# Antibody substitutions at the surface of a CoA-binding domain

The target is a CoA-binding domain-containing protein from Bacteroidota, possibly a single domain of a longer chain. An antibody Fv is modelled against a site made of several loops and neighbouring helices.

Target sequence: MKKTLVLGASENPTRVSYDAVRRLRAKGHEVLAVGLREANIFGVDIQKGQPQIEAVDTITLYLNPERQKEYYDYILGLQPKRIIFNPGTENFELLRMAKEKGIETEIACTLVMLSVGHY

Starting Fv: VH: QVQLVQSGAEVKKPGSSVKVSCKASGYISPLLLINWVRQAPGQGLEYLGIIQIDTGLPNYNEKFKGRVTITADKSTSTAYMELSSLRSEDTAVYYCARQNLYYYGSDSGLDVWGQGTMVTVSS VL: DVVMTQSPLSLPVTLGQPASISCRSSQSLLDMQGVNVLYWFQQRPGQSPRRLIYQASNRASGVPDRFSGSGSGTDFTLKISRVEAEDVGVYYCMQDFTSTPTFGQGTKLEIK

Computed backbone of the complex, before any changes:
């Protein structure tokens, strides 16, 4: 059980982040979601902005490095145990800052990690 | 390479239902998504809904919610679209089309289309 | 729903000349991945639609390089650098930013 923030969530069923919310919920994880459009998917509210969240274990990123810049203080301030950089989100600036704060970082696909049991 | 083959043309009376099939063959991804799109004679394209074959989970255009039912048979890689309470305005060619699951940098969109199924609703 | 507006709706073109089709959306199609979720399709007479351009500017496999897409946010353009006889048909833009994809009205390209 890993409390997970999906950052870059979408209500569009053709998106990887949509399927990530579904799979994380199906595996019994508590899921929070932040994205551009408010919606409810699989019982999870997608919120806009930078909502206060406590005791986040994992942040899984579904936004590109340029978009990540406005979230640096938010992500690091949540003090997660882990940040996952999914394909297309790799950001060595944020990765370095996270490592300096003792946050684990992974460059990996969340869907693959869930399917092979390495989440 | 994926091919989509649809069931044949149908003539239906108002108030009845039609069920169109779309069979995928060739390389089948477990993340296969099948969309349904229709085109009335001389008109443009209109989205009906989508289904993920492996989960059987559909999503509908709200305009058709309550009249359209999209299902799948994973064992045959076949999607079905059923439209009920047919009206003359439902006369159209019904297409299925493949959607790849989108992630950054991926080839995406309705990249493979079925041949279309003409549904004529007349009294 | 996101409204997609194409211009022109009818496009007569002399063979070998360029053609340009505009598509405007009622809201931005730029997602959090930095992708404009906008697609172009060609439908030749009597045929199923065929994808030409994905994500605003990427040419699909097998599409001739005379086709190109550009634009961002709400304004998008499909260009054909030199129209050929086989380009006759109707062209549609489509957004897939929201959970309900929507199409433009179509642009009928004809050889004059």
């Amino acid at each position: 059980m890993k409390k997970t923030l999906v950052l870059g969530a979408s209500e569009n069923p053709t998106r990887v982040s949509y399927d990530a919310v579904r799979r994380l919920r199906a595996k019994g994880h508590e899921v929070l979601a932040v994205g551009l459009r408010e919606a409810n998917i699989f019982g999870v509210d997608i919120q806009k902005g930078q909502p206060q969240i406590e005791a986040v274990d994992t942040i899984t990123l579904y936004l590109n490095p340029e978009r990540q810049k406005e979230y640096y203080d938010y992500i690091l301030g949540l003090q997660p145990k882990r940040i996952i950089f999914n394909p297309g989100t790799e950001n060595f600036e944020l990765l370095r800052m996270a490592k300096e704060k003792g946050i684990e970082t992974e460059i990996a696909c969340t869907l693959v990690m869930l399917s092979v049991g390495h989440y | 390479q994926v091919q989509l083959v649809q069931s044949g043309a149908e003539v239906k009376k108002p108030g009845s239902s039609v069920k169109v099939s779309c069979k995928a063959s060739g390389y089948i991804s477990p993340l296969l998504l099948i969309n349904w799109v229709r085109q009335a004679p001389g008109q443009g394209l209109e989205y009906l809904g989508i289904i993920q074959i492996d989960t059987g989970l559909p999503n509908y255009n709200e305009k058709f919610k309550g009249r359209v039912t999209i299902t799948a048979d994973k064992s045959t890689s076949t999607a079905y679209m059923e439209l009920s309470s047919l009206r003359s305005e439902d006369t159209a060619v019904y297409y299925c089309a493949r959607q790849n699951l989108y992630y950054y940098g991926s080839d995406s969109g309705l990249d493979v289309w079925g041949q279309g199924t003409m549904v004529t609703v007349s009294s | 729903d996101v409204v997609m507006t194409q211009s022109p709706l009818s496009l007569p073109v002399t063979l070998g000349q360029p053609a340009s089709i505009s598509c405007r959306s009622s809201q931005s199609l730029l997602d959090m991945q930095g992708v404009n979720v906008l697609y172009w399709f060609q439908q030749r007479p009597g045929q199923s639609p065929r994808r030409l351009i994905y994500q605003a500017s990427n040419r699909a496999s097998g599409v001739p390089d005379r086709f190109s897409g550009s634009g961002s946010g709400t304004d998008f353009t499909l260009k054909i650098s030199r129209v050929e006889a086989e380009d006759v048909g109707v062209y549609y833009c489509m957004q897939d930013f929201t959970s309900t994809p929507t199409f433009g009205q179509g642009t009928k390209l004809e050889i004059k």

The site includes the stretch from Glu11 to Val16, the segment from Tyr62 to Arg67, and the loops around Arg37 and Gly88. Antibody residues are marked HC (heavy chain) or LC (light chain), and unmarked residues belong to the target. Numbering is sequential along each chain rather than by an antibody scheme.

All structures and binding outcomes here are computed, and none is measured. Each mutant is compared with the template, the best design up to that point.

## CDR-L3 and the heavy-chain loops around Asn12 to Val16

LC Asp96→Thr is predicted to be tolerated. Threonine keeps the backbone hydrogen bond to Asn12 but gives up the aspartate's other hydrogen bonds to Asn12, Thr14 and Arg15, along with its salt bridge to Arg15. A new backbone bond from LC Phe97 to Asn12 may compensate. The starting Fv remains the template.

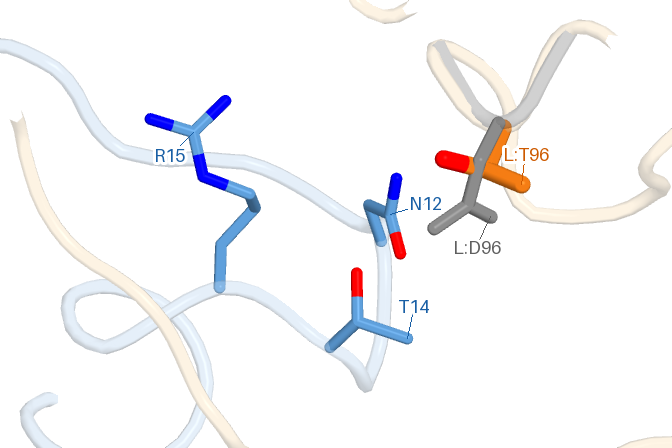
LC Asp96→Thr, with the old side chain gray, the new one orange, and target Asn12, Thr14 and Arg15 blue. Dashes in these pictures mark polar contacts in a single prediction; only those that persist from model to model count as bonds in the text.

HC Leu31→Gln/HC Ile50→Val/HC Leu57→Gln/LC Thr98→Val is expected to reduce affinity. In the template, these heavy-chain residues only graze the target, while LC Thr98 makes a backbone hydrogen bond to Asn12. The mutant cannot be placed reliably on the target, so the cause stays unresolved.

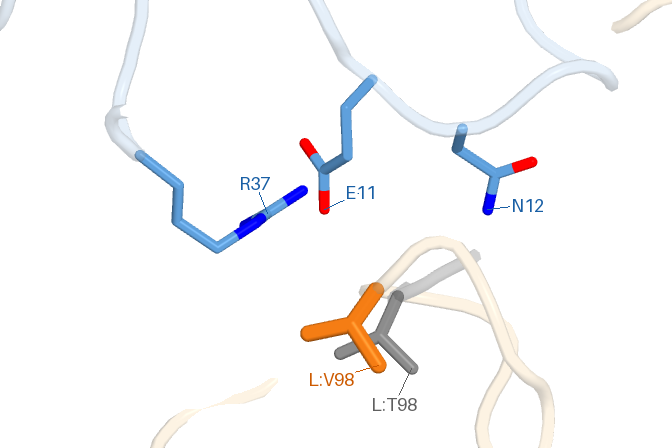
LC Thr98→Val beside target Glu11, Asn12 and Arg37.

For HC Leu33→Gln/HC Tyr103→Met/LC Asp31→Thr/LC Asp96→Glu, the predicted effect is negative. The original residues supply, respectively, packing on Thr14, packing on Val16, a backbone bond to Arg67 and the polar network around Arg15. The mutant's modelled complex is too uncertain to show which survive.

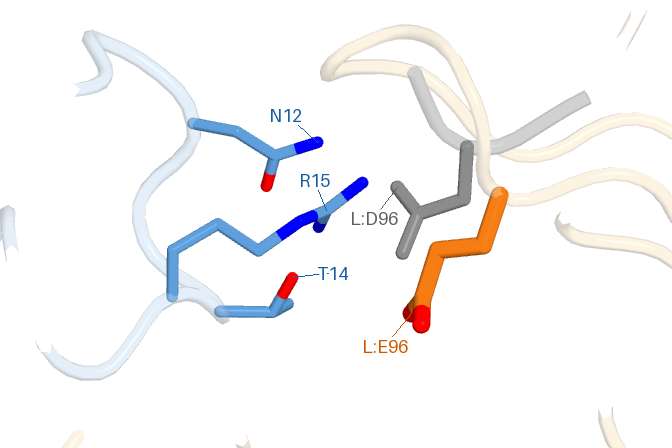
LC Asp96→Glu with target Asn12, Thr14 and Arg15.

HC Leu33→Gln/HC Leu101→Trp/HC Tyr104→Thr/LC Asp96→Thr leaves predicted affinity about level and is not kept. HC Gln33 trades packing against Thr14 for a hydrogen bond to the Pro13 backbone. HC Trp101 stays on Thr14 but meets Asp19 instead of Val16. HC Thr104 loses the tyrosine's contact with Gly88, and LC Thr96 again retains only its backbone bond to Asn12. Gains and losses may cancel.

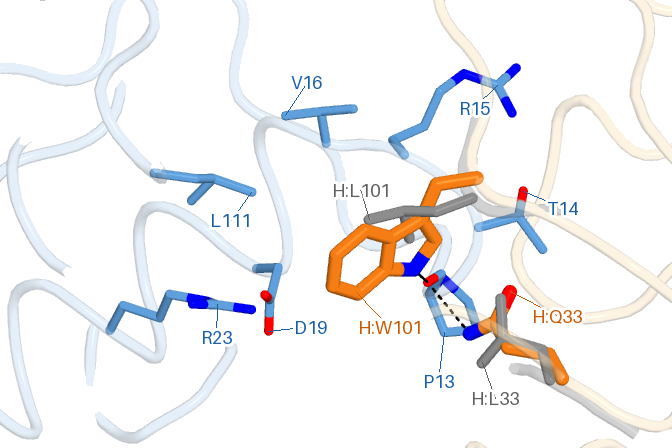
HC Leu101→Trp/HC Leu33→Gln near target Pro13, Thr14, Val16 and Asp19.

## CDR-L1 and CDR-H3 beside Arg15

LC Val37→Trp brings a large predicted gain and becomes the template. Valine hardly reaches Arg15, whereas tryptophan lies against it. A broad aromatic face suits arginine's long chain and flat, charged tip, which plausibly outweighs the lost hydrogen bond between LC Asp96 and Thr14.

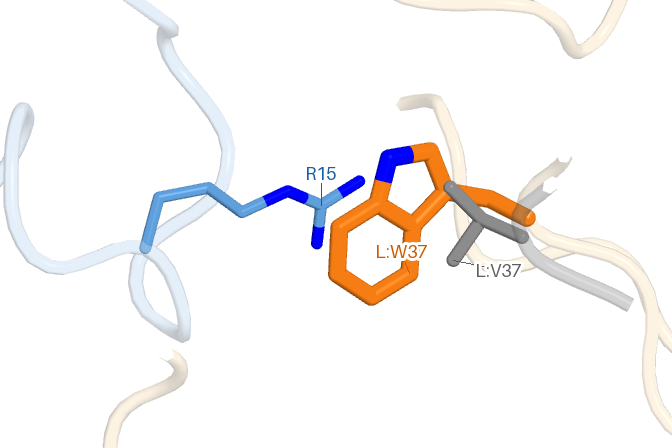
LC Val37→Trp next to target Arg15.

HC Tyr102→Leu is predicted to be severely damaging. The main-chain hydrogen bonds with Thr14 and Val16 persist, and leucine even adds packing against Thr14, so the contacts do not explain the result.

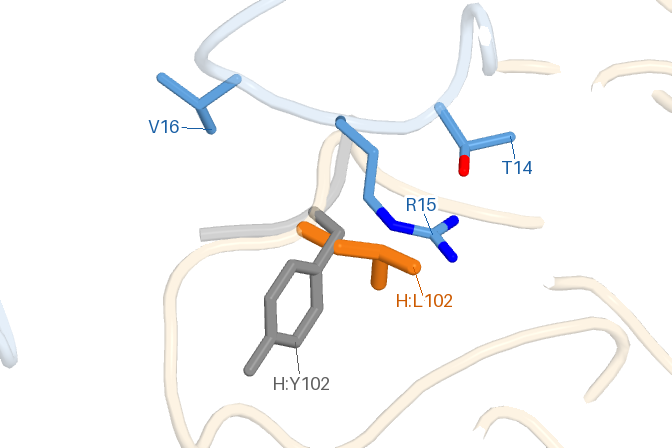
HC Tyr102→Leu alongside target Thr14, Arg15 and Val16.

## The loops carrying Leu36, Asn64 and Gly88

HC Tyr103→Phe/HC Tyr104→Val/LC Leu30→Gly/LC Phe97→Leu is expected to be neutral, and the template stands. HC Phe103 still rests on Val16, while HC Val104 keeps Gly88 and exchanges Pro87 for Tyr62, Asn64 and Thr89. LC position 30 remains peripheral, and LC Leu97 holds Arg37 while adding a backbone bond to Asn12. Possibly offsetting the additions, LC Met32 loses its main-chain bond with Asn64, and LC Gln33 its packing against Tyr62.

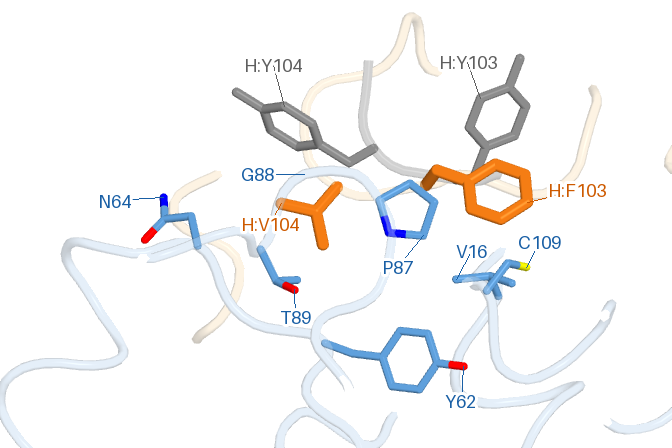
HC Tyr104→Val/HC Tyr103→Phe among target Val16, Tyr62, Asn64, Pro87, Gly88 and Thr89.

LC Met32→Tyr is expected to hurt binding. Methionine nestles among Gly35, Leu36, Leu63 and Tyr71 and pairs its backbone with that of Asn64. Tyrosine keeps only the packing against the leucines, and its backbone bonds to Arg67 instead. A rigid ring probably fits this recess less well than a flexible chain.

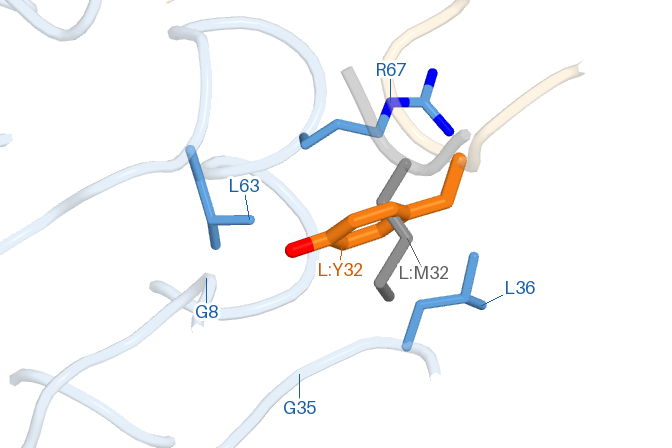
LC Met32→Tyr, with the old binder overlaid on the new pose, near target Gly35, Leu36, Leu63 and Arg67.

HC Tyr104→Arg/LC Leu30→Asp/LC Asp31→Glu/LC Trp37→Phe gives a large predicted loss. HC Arg104 leaves Pro87 but hydrogen-bonds to the Gly88 backbone, LC Glu31 gains a salt bridge with Arg15, and LC Asp30 makes no lasting contact. LC Phe37 still meets Arg15, with a smaller ring. Nearby, LC Met32 slips off Gly35 and Leu36, and LC Gln27 loses its bond to Arg37. Poorer packing may outweigh the new polar contacts, though no single substitution can be blamed.

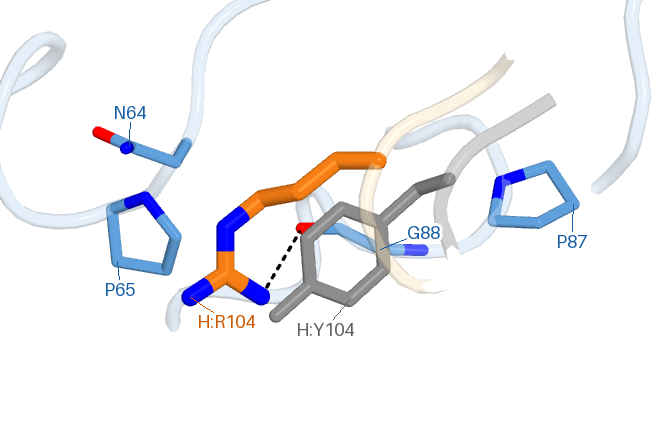
HC Tyr104→Arg with target Asn64, Pro65, Pro87 and Gly88.

## CDR-L1 at Asn64 and Arg67

LC Gly34→Asp is expected to enhance affinity greatly, and it joins LC Trp37 in the template. Glycine merely brushes Asn64 and Arg67, while aspartate hydrogen-bonds to the first and forms a salt bridge with the second. Its short carboxylate seems well placed to serve both. The predicted gain comes even though HC Leu33 loosens from Thr14 and LC Gln33 loses its backbone bond to Asn64.

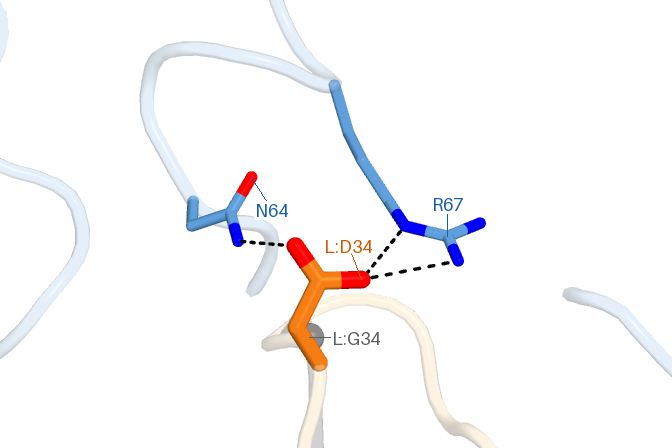
LC Gly34→Asp beside target Asn64 and Arg67.

With LC Asp34→Glu, the predicted effect is strongly negative. The salt bridge to Arg67 survives, but the hydrogen bond to Asn64 does not. Charge alone is apparently insufficient, and the extra methylene probably carries the carboxylate out of position.

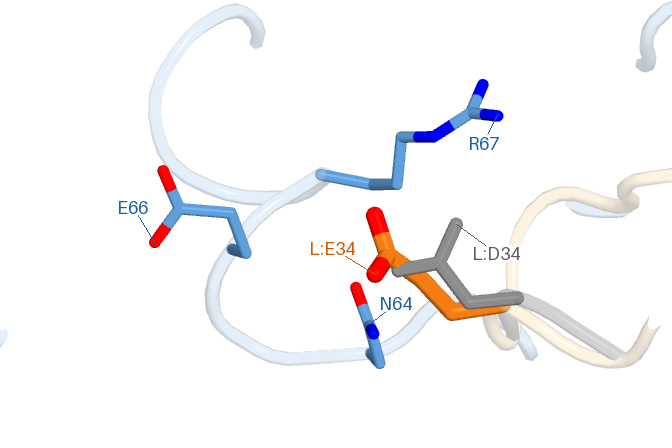
LC Asp34→Glu near target Asn64, Glu66 and Arg67.

## The heavy-chain flank and the Tyr62 surface

HC Leu57→Tyr/HC Asn59→Phe/HC Tyr102→Glu/HC Tyr103→Trp is expected to reduce affinity sharply. HC Tyr57 settles against Phe42, and HC Trp103 reaches Pro87 as well as Val16. HC Phe59 stays on Pro13 but cannot make the asparagine's hydrogen bond to Tyr18. HC Glu102 preserves the main-chain bonds, as leucine does. That earlier mutant makes removal of HC Tyr102 a suspect, although its share is not isolated here.

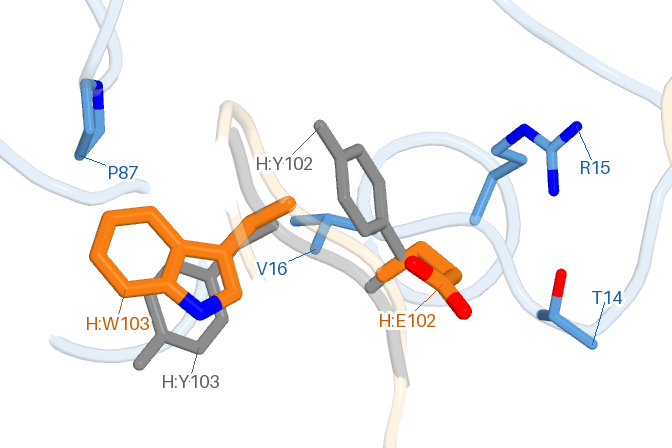
HC Tyr102→Glu/HC Tyr103→Trp with target Thr14, Arg15, Val16 and Pro87.

LC Gln33→Pro produces a large predicted loss. Glutamine lies against Tyr62 and Leu63, whereas proline only skims Asn64. Neighbouring LC Met32 also swaps its main-chain bond with Asn64 for one to Arg67, suggesting that proline's constrained backbone distorts the loop.

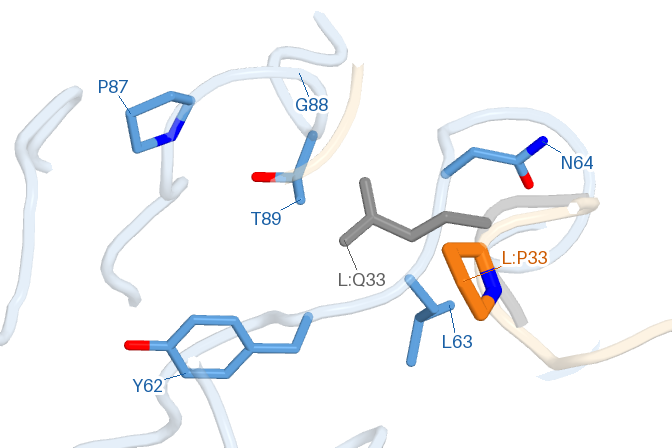
LC Gln33→Pro beside target Tyr62, Leu63 and Asn64.

HC Leu57→Gly is expected to hurt considerably. Leucine makes only glancing contact with Arg22 and Phe42, and glycine has no steady partner. So small a contact change does not account for the outcome, though glycine might make CDR-H2 too flexible.

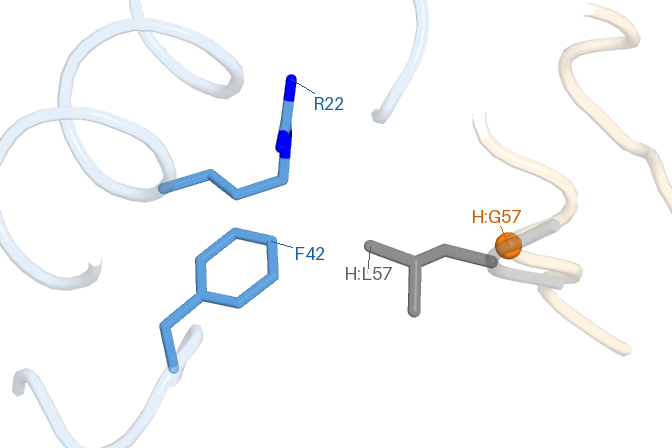
HC Leu57→Gly near target Arg22 and Phe42.

HC Leu33→Phe/LC Gln33→Phe/LC Phe97→Leu/LC Ser99→Ala is predicted to be advantageous and becomes the template. HC Phe33 presses on Pro13 and Thr14, which the leucine scarcely reaches. LC Phe33 extends the packing on Tyr62 and Leu63 to Asn64, Gly88 and Thr89, and regains a backbone bond to Asn64. LC Leu97 stays against Arg37, although LC Gln27 and LC Thr98 let go of it. LC Ala99 still touches Glu11 but lacks the serine's hydrogen bonds. The new rings may fill the interface better, but the credit belongs to the set.

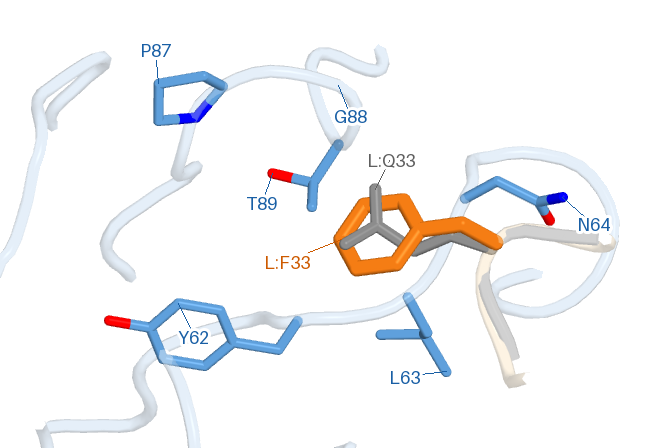
LC Gln33→Phe among target Tyr62, Leu63, Asn64, Gly88 and Thr89.

## The interface as a whole

The best design overall carries HC Leu33→Phe/LC Gln33→Phe/LC Gly34→Asp/LC Val37→Trp/LC Phe97→Leu/LC Ser99→Ala. It shows a large predicted gain over the starting Fv, and its interface is modelled with confidence.

Final Fv: VH: QVQLVQSGAEVKKPGSSVKVSCKASGYISPLLFINWVRQAPGQGLEYLGIIQIDTGLPNYNEKFKGRVTITADKSTSTAYMELSSLRSEDTAVYYCARQNLYYYGSDSGLDVWGQGTMVTVSS VL: DVVMTQSPLSLPVTLGQPASISCRSSQSLLDMFDVNWLYWFQQRPGQSPRRLIYQASNRASGVPDRFSGSGSGTDFTLKISRVEAEDVGVYYCMQDLTATPTFGQGTKLEIK

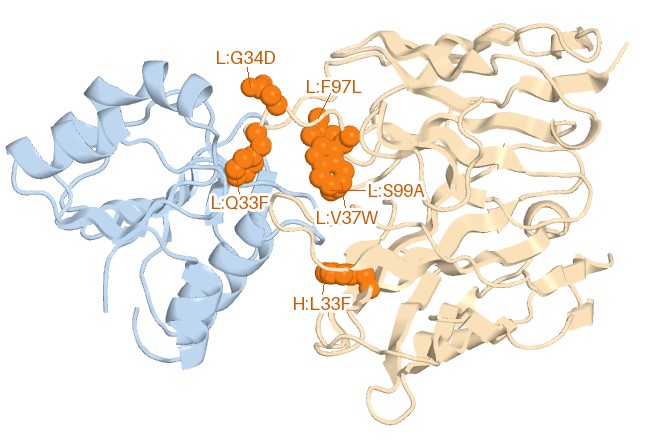
The final complex, with the target pale blue, the antibody pale orange and side chains that differ from the start as orange spheres.

The predictions favor a closely fitted CDR-L1, with tryptophan at LC 37 against Arg15 and a short acid at LC 34 engaging both Asn64 and Arg67. They prefer flexible methionine to tyrosine at LC 32, among Leu36, Leu63 and Tyr71. On the heavy chain, they favor keeping HC Tyr102 along Thr14 to Val16 and HC Leu57 at the rim. Phenylalanines at HC 33 and LC 33 are supported only as part of a combination.

LC 96 tolerates threonine, and HC 104 accepts smaller residues in some combinations. The predictions argue against lengthening the acid at LC 34, or placing proline at LC 33, glycine at HC 57 or leucine at HC 102.